# Shaping an antibody interface against SepF

The target is cell division protein SepF, from the Terrabacteria group: MGLFKRKAKKKLEFTEYANYKGKDAKKRASLLTSFDRMEYMIVTDNSQETLFKICDTILAGKAVLANFDKLDARDANDMLAFISGVVYAKHGEVYKLDQKLFLFGRKEEYEDGSLYQYVEDTK

The starting Fv, with VH and VL each numbered sequentially: VH: EVQLVQSGAEVKKPGASVKVSCKASGYDFEDYTIHWVRQAPGQGLEWIGYILLILDEATYARKFQGRVTMTADTSTSTVYMELSSLRSEDTAVYYCARSDFARSYHAEYWGQGTLVTVSS VL: DVQVTQSPSSLSASVGDRVTITCRSSQSLLYNFGINLLSWYLHKPGKAPQLLIYEASNRASGVPDRFSGSGSGTDFTLTISSLQPEDFATYYCQQSVEYPFTFGQGTKVEIK

The two are predicted to dock like this:
């Protein structure tokens, strides 16, 4: 399935589409990109409460950059699997940026191109 | 179809090392966990460890810590298990096995097994 | 390490018999979301192990419905409702709640 490794295919097309919308951002009154609204989270445990907080943040329309460095491999993998299912249900994308650093976002959060640009800048 | 094909039988002397390969096909290699399990003659199954390819991180049973290394080569879709400082009690059939997509707790698809014999 | 102990170590049965194998853990296998991390495998000489049951009670893909798993916490049971000729094998439970993911010692099911 490869949800975590879905390439930013057509990011040039998304960038053009997002740039088209974004060059009128002043006229359309949007000052914040999805990247600007992104929430960075250091994940310290695999509790249901922590898991649901991450998922609720995504569902509220904020991309999440989650750092799992403090979890062992199984706990990190379990959280990745659950959160990725939520992202999948919202037609979003998951990107691995480092060994235990992942970006989660719904389809809508990727539409302005700012998250795709961030993913490219971290390559 | 999911397939795990392991390297052939090995005969080793005590103190040597063995590296067993497990070539995967039929699925997105990096999305799954590979377990290693062995069975010595007349004995039950024994979990050695696993490698979570999503994280590129291996975890080993304490009994094998310091003697086992699990690695992966994504370009060939192959996982390796290397066991060093071999003893006669390491004589066993070694299996690789793939987990379910979202879970690393159990193994659904198994390789055919690799007999490693350690004798002087 | 978490110990899992199977009972009996072996049994003799005839085709059509109901067979029950127990697995007892030295600590609870209950994990997040109420899931019990216990699996059952079938193993025949010269063949790879075959997953039968995962998460205590879920049958793996392609496993006949005569196999069922039950139990929670520390006590688990594998039941074969009507033994078939292909079911003569050694059965293993495995816990995966804590490293190392230990197997039971096995239960050999033999033809009577």
């Amino acid at each position: 399935m490869g949800l975590f490794k879905r390439k930013a295919k057509k990011k040039l097309e998304f960038t053009e589409y997002a740039n088209y919308k974004g060059k009128d951002a002043k006229k359309r009154a949007s000052l914040l990109t999805s990247f600007d609204r992104m929430e960075y989270m250091i994940v310290t445990d695999n509790s249901q409460e922590t898991l649901f907080k991450i998922c609720d943040t995504i569902l509220a329309g904020k991309a999440v950059l989650a750092n799992f460095d403090k979890l062992d491999a199984r706990d990190a993998n379990d959280m990745l699997a659950f959160i990725s299912g939520v992202v999948y249900a919202k037609h979003g994308e998951v990107y691995k940026l480092d060994q235990k650093l992942f970006l989660f976002g719904r389809k809508e959060e990727y539409e302005d191109g700012s998250l795709y640009q961030y993913v490219e800048d971290t390559k | 179809e999911v397939q795990l094909v392991q390297s052939g039988a090995e005969v080793k002397k005590p103190g040597a090392s063995v590296k067993v390969s497990c070539k995967a096909s039929g699925y997105d290699f990096e999305d799954y966990t590979i377990h290693w399990v062995r069975q010595a003659p007349g004995q039950g199954l024994e979990w050695i460890g696993y490698i979570l390819l999503i994280l590129d991180e291996a975890t080993y049973a304490r009994k094998f810590q310091g003697r086992v290394t699990m690695t992966a080569d994504t370009s060939t879709s192959t996982v390796y298990m290397e066991l060093s400082s071999l003893r006669s009690e390491d004589t066993a059939v070694y299996y690789c096995a793939r987990s379910d997509f979202a879970r690393s707790y159990h193994a659904e698809y198994w390789g055919q097994g690799t007999l490693v014999t350690v004798s002087s | 390490d978490v110990q899992v102990t199977q009972s009996p170590s072996s049994l003799s049965a005839s085709v059509g018999d109901r067979v029950t194998i127990t697995c007892r853990s030295s600590q609870s296998l209950l994990y997040n979301f109420g899931i019990n991390l216990l699996s059952w495998y079938l193993h025949k000489p010269g063949k790879a192990p075959q997953l039968l049951i995962y998460e205590a009670s879920n049958r793996a893909s392609g496993v006949p419905d005569r196999f069922s798993g039950s139990g929670s916490g520390t006590d688990f049971t594998l039941t074969i409702s009507s033994l078939q000729p292909e079911d003569f094998a050694t059965y293993y439970c495995q816990q995966s709640v804590e490293y190392p993911f230990t197997f039971g010692q096995g239960t050999k099911v033999e033809i009577k």

Every structure and outcome here is predicted by a model, and none is measured by experiment.

## CDR-L1 and CDR-H2

The first design carries VL L37->I, and predicted affinity is essentially unchanged. Leucine only grazes target R74, and isoleucine has no lasting contact. VL Y31 and N32 lose hydrogen bonds to the target, while VH F101 gains packing against target F4, perhaps in compensation. The starting Fv remains the parent.

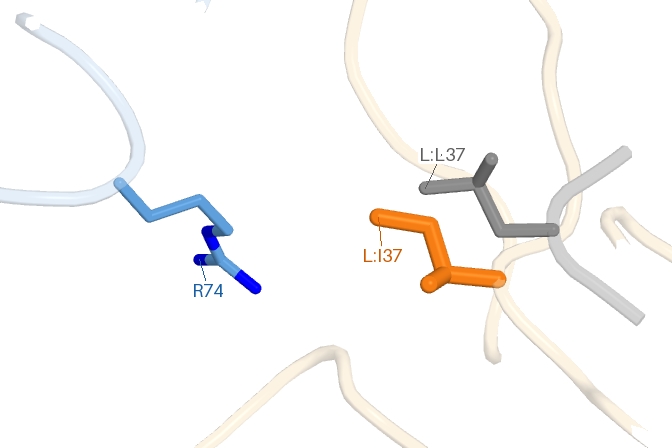
VL L37->I beside target R74, with the old side chain gray, the new one orange and the target blue. Throughout, dashed lines are the polar contacts of just the one model drawn; the description keeps to bonds found in a majority of the models.

With VH I54->L, computed binding stays about level. Both isomers rest against target F4 and form a backbone hydrogen bond to target K96, so either shape seems acceptable. The parent keeps isoleucine.

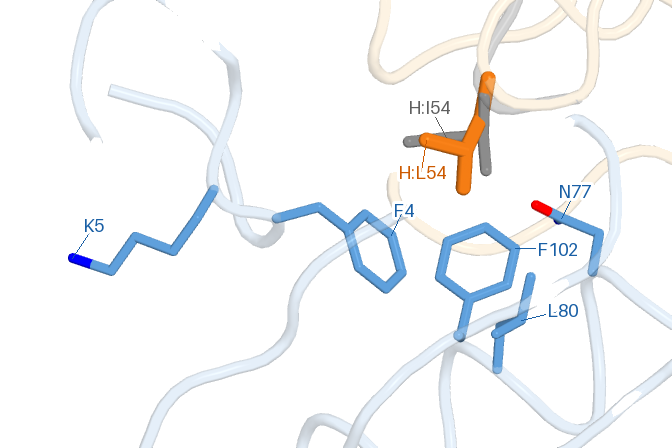
VH I54->L near target F4, L80 and F102.

VH E57->M makes predicted affinity decrease sharply. Glutamate lies against target A73 and forms a salt bridge with target K100; with methionine, the antibody cannot be placed reliably. Methionine offers similar length without charge, suggesting that the ion pair matters. Glutamate stays.

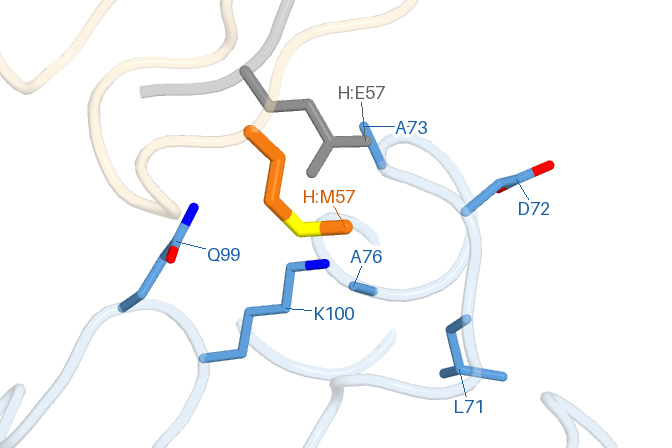
VH E57->M near target A73 and K100.

After VH L55->T, computed binding goes down steeply. Leucine fits against target A73, K100 and F102, and its backbone hydrogen bonds to target Q99. The variant yields no dependable complex, possibly because the shorter, more polar threonine cannot fill this space. The edit is dropped.

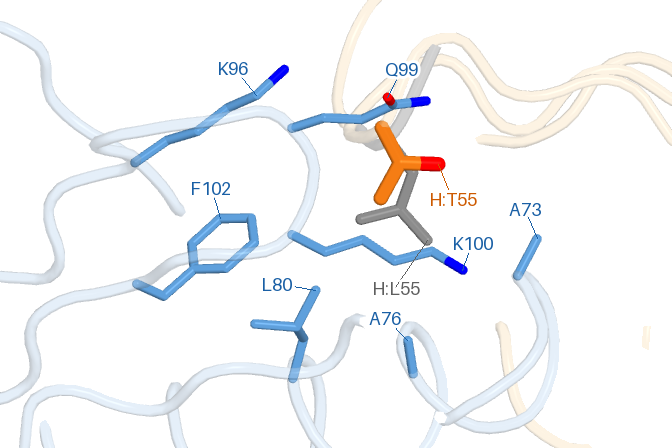
VH L55->T among target A73, Q99, K100 and F102.

VL F33->Y leaves predicted affinity much the same. Phenylalanine contacts target Q48, L51 and F52, whereas tyrosine only skims target N46, Q48 and L51. VL Y31 and N32 also lose their hydrogen bonds to target N46, so this patch may contribute little. The parent is retained.

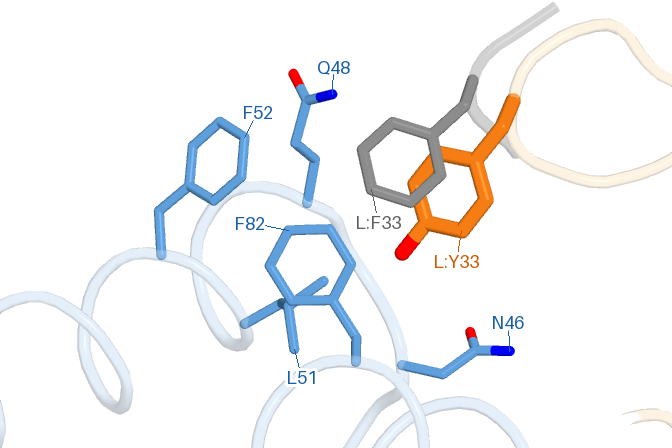
VL F33->Y near target N46, Q48, L51 and F52.

With VH L52->I, predicted affinity increases. Both side chains meet target A73 and N77. Elsewhere, VH I54 gains packing against target L80, and VL N32 loses its hydrogen bond to the backbone of target N46. Isoleucine branches closer to the backbone and may seat the loop differently. This design becomes the parent.

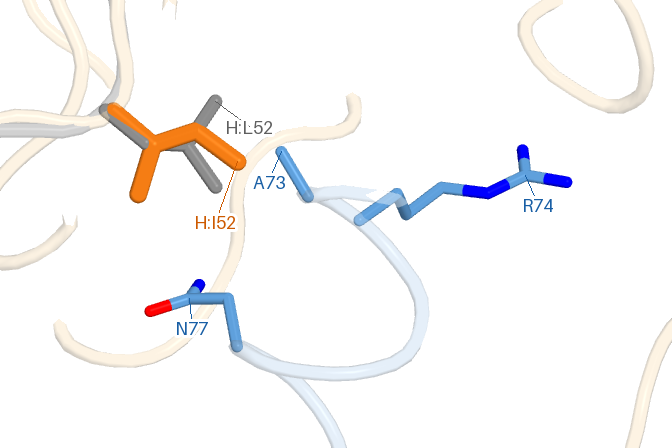
VH L52->I beside target A73, R74 and N77.

## The surrounding loops and CDR-H3

The next design combines VH D28->L / VH I54->Y / VH L55->N / VL Y99->F, and computed binding goes down greatly. In the parent, VH D28 and VL Y99 touch the target only lightly, while VH I54 and L55 together cover a patch including target F4, L80 and F102. No reliable complex emerges. Added bulk and polarity at that patch are plausible causes, but no single edit can be blamed, and none is kept.

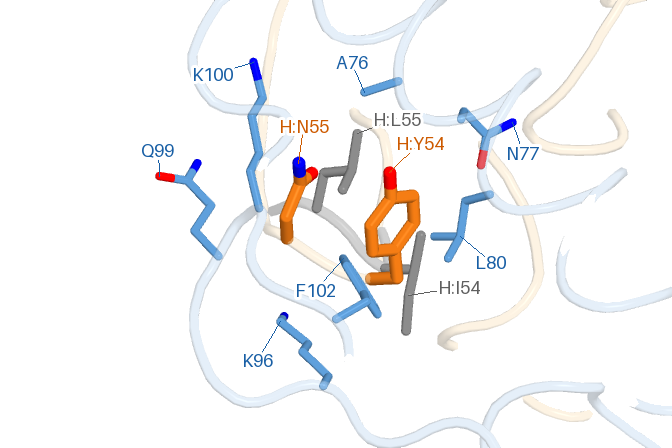
VH I54->Y / VH L55->N laid onto the parent's pose, near target L80, K96 and F102.

VH D100->Y makes computed binding go up. Neither residue holds a steady target contact, so the effect is presumably indirect, perhaps through loop shape or the removal of charge. VH E30 gains a salt bridge with target R6, VH E57 gains a hydrogen bond to the backbone of target A73, and VH I54 trades packing against target L80 for K96. VL Y31 loses its hydrogen bond to target D75. The edit joins the parent.

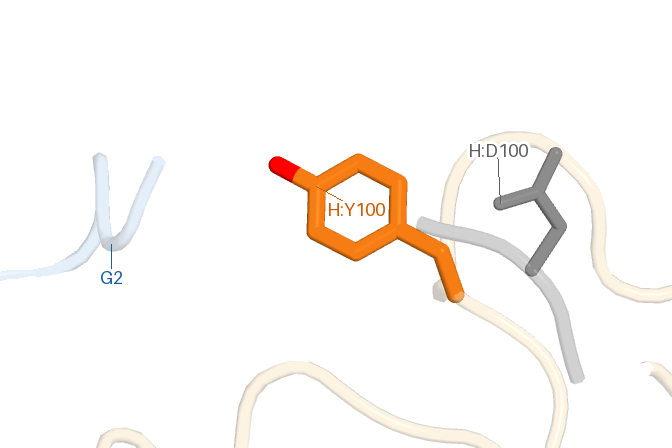
VH D100->Y near target G2, with the earlier binder laid onto the new pose.

For VH T33->I / VL N32->K / VL I35->K / VL Y99->L, predicted affinity increases. VH I33 brushes target N77, where threonine had no steady contact. VL K32 lightly touches target D78, as asparagine did, and also N46. VL position 35 still has no lasting contact, and VL L99 touches target R74 less than tyrosine did. VH Y105 replaces VH S104 in hydrogen bonding to target N77, and VH E57 loses its hydrogen bond to target A73.

Lysine may suit the acidic surface around target D78, but the edits arrive together and their contributions cannot be separated. All four pass into the parent.

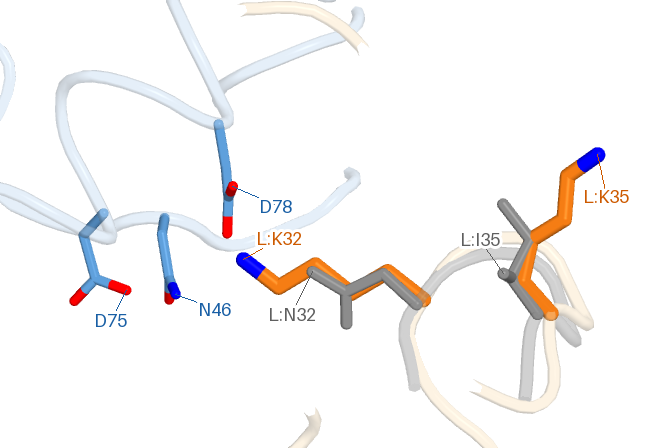
VL N32->K / VL I35->K near target N46, D75 and D78.

## The CDR-L1 aromatic and the patch around target A73

On this parent, VL F33->Y leaves computed binding about where it was. Phenylalanine now leans on target F82, and tyrosine does likewise. The hydroxyl appears to add nothing, and phenylalanine stays.

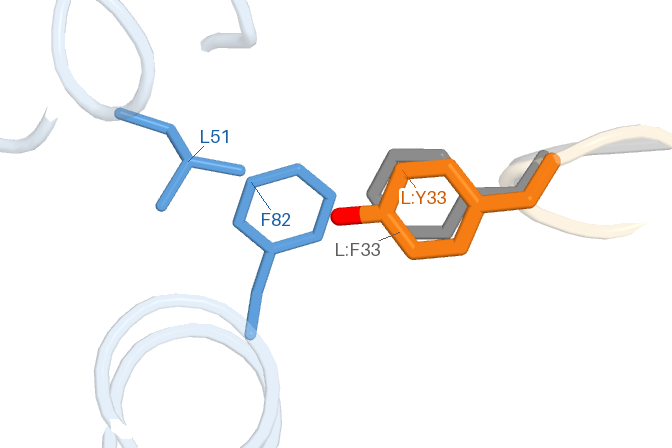
VL F33->Y beside target L51 and F82.

With VH L55->D, predicted affinity decreases greatly. Leucine contacts target A73, N77 and F102, while the aspartate variant has no trustworthy placement. Burying a carboxylate is costly, and the shared result with threonine suggests a need for nonpolar bulk. Leucine is retained.

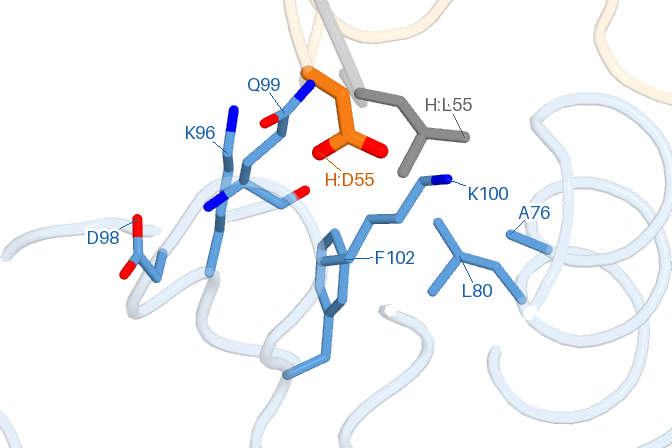
VH L55->D laid onto the parent's pose, near target K96, K100 and F102.

The reversion VH I52->L sends computed binding far down. Packing against target A73 and N77 persists, and VH Y105 and VL K32 even gain hydrogen bonds, so the contacts do not explain the loss. Isoleucine, now preferred in two backgrounds, stays.

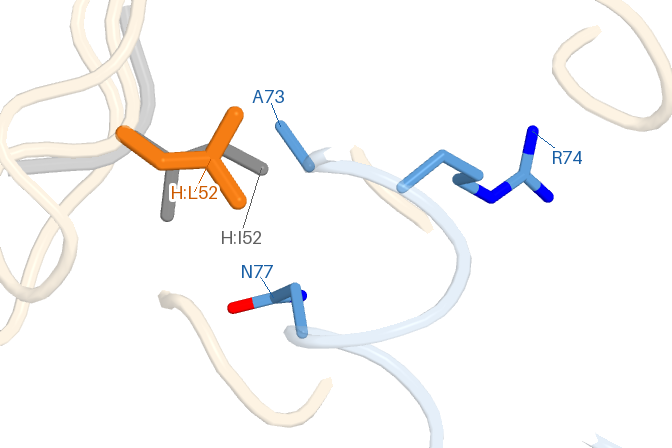
VH I52->L beside target A73, R74 and N77.

After VH T59->F, predicted affinity decreases. Threonine grazes target A73, but the larger ring finds no steady partner. VL Y31 loses its packing against target R74, which may outweigh a new hydrogen bond from VL K32 to the backbone of target N46. The parent is unchanged.

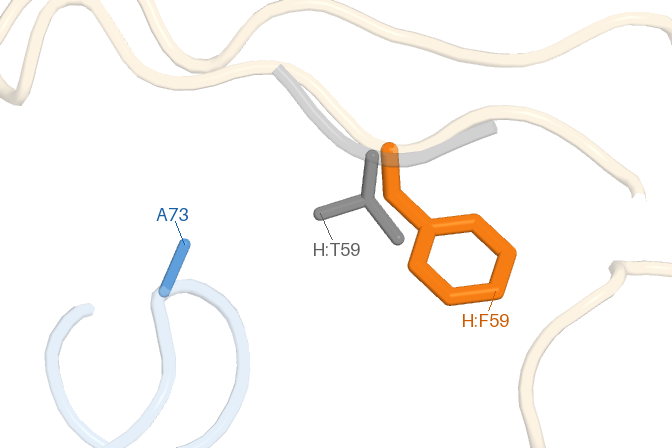
VH T59->F near target A73.

## The VH residues around target N77

VH I33->A makes computed binding go down sharply. The light contact with target N77 disappears, along with the salt bridge from VH E30 to target R6 and the packing of VH F101 against target F4. VH R103 and VL K32 gain hydrogen bonds, apparently without compensating. Isoleucine may brace the neighboring loops, and it is kept.

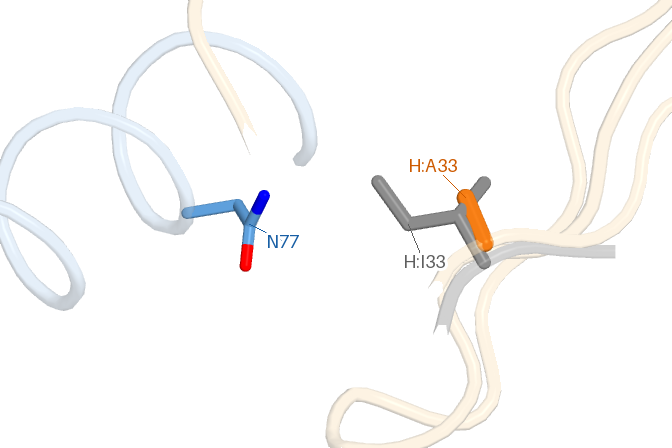
VH I33->A beside target N77.

With VH I33->Y / VH Y50->E / VH I52->T / VH F101->L, predicted affinity decreases steeply. In the parent, VH F101 nestles among target L3, F4, L80 and A81, VH I52 meets target A73 and N77, and the other two make glancing contacts. The variant cannot be positioned with confidence. Lost nonpolar packing could be responsible, though the new charge or added bulk may also matter. These edits are discarded.

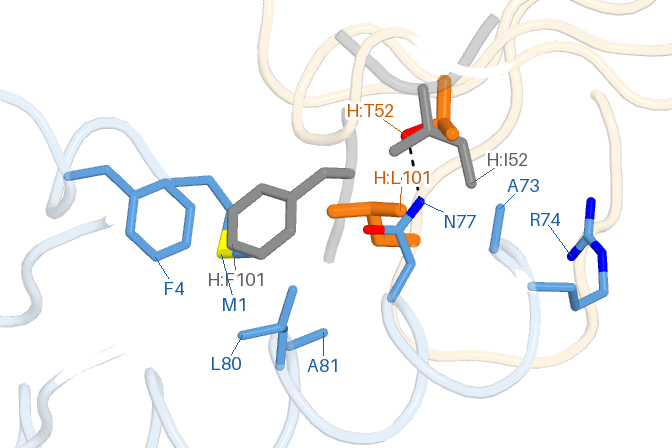
VH F101->L / VH I52->T near target F4, A73, N77, L80 and A81.

## The whole interface

The best design carries VH T33->I / VH L52->I / VH D100->Y / VL N32->K / VL I35->K / VL Y99->L. Its predicted affinity is far above that of the starting Fv, and its interface is modelled with confidence.

Its sequence is: VH: EVQLVQSGAEVKKPGASVKVSCKASGYDFEDYIIHWVRQAPGQGLEWIGYIILILDEATYARKFQGRVTMTADTSTSTVYMELSSLRSEDTAVYYCARSYFARSYHAEYWGQGTLVTVSS VL: DVQVTQSPSSLSASVGDRVTITCRSSQSLLYKFGKNLLSWYLHKPGKAPQLLIYEASNRASGVPDRFSGSGSGTDFTLTISSLQPEDFATYYCQQSVELPFTFGQGTKVEIK

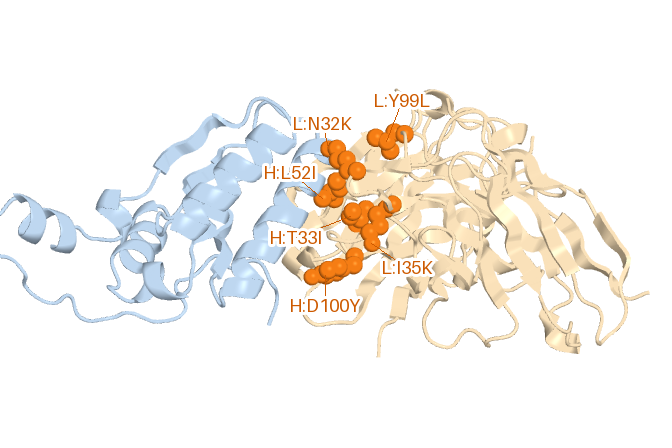
The final complex, with SepF pale blue, the binder pale orange and side chains that differ from the start as orange spheres.

The predictions favor a nonpolar CDR-H2 against target F4, A73, N77 and F102: isoleucine at VH 52, isoleucine or leucine at VH 54, and leucine at VH 55. Beside them, they favor glutamate at VH 57 to pair with target K100. Isoleucine at VH 33 and tyrosine at VH 100 are favored despite little direct contact.

The modelled interface also draws on VH F101 against target F4 and L80, VH E30 paired with target R6, and VH Y105 and VL Y31 at target R74 and D78, although no edit tests these alone. VL 33 accepts phenylalanine or tyrosine.

The predictions argue against short polar or acidic residues at VH 55, removing the charge at VH 57, leucine at VH 52, alanine at VH 33 and phenylalanine at VH 59.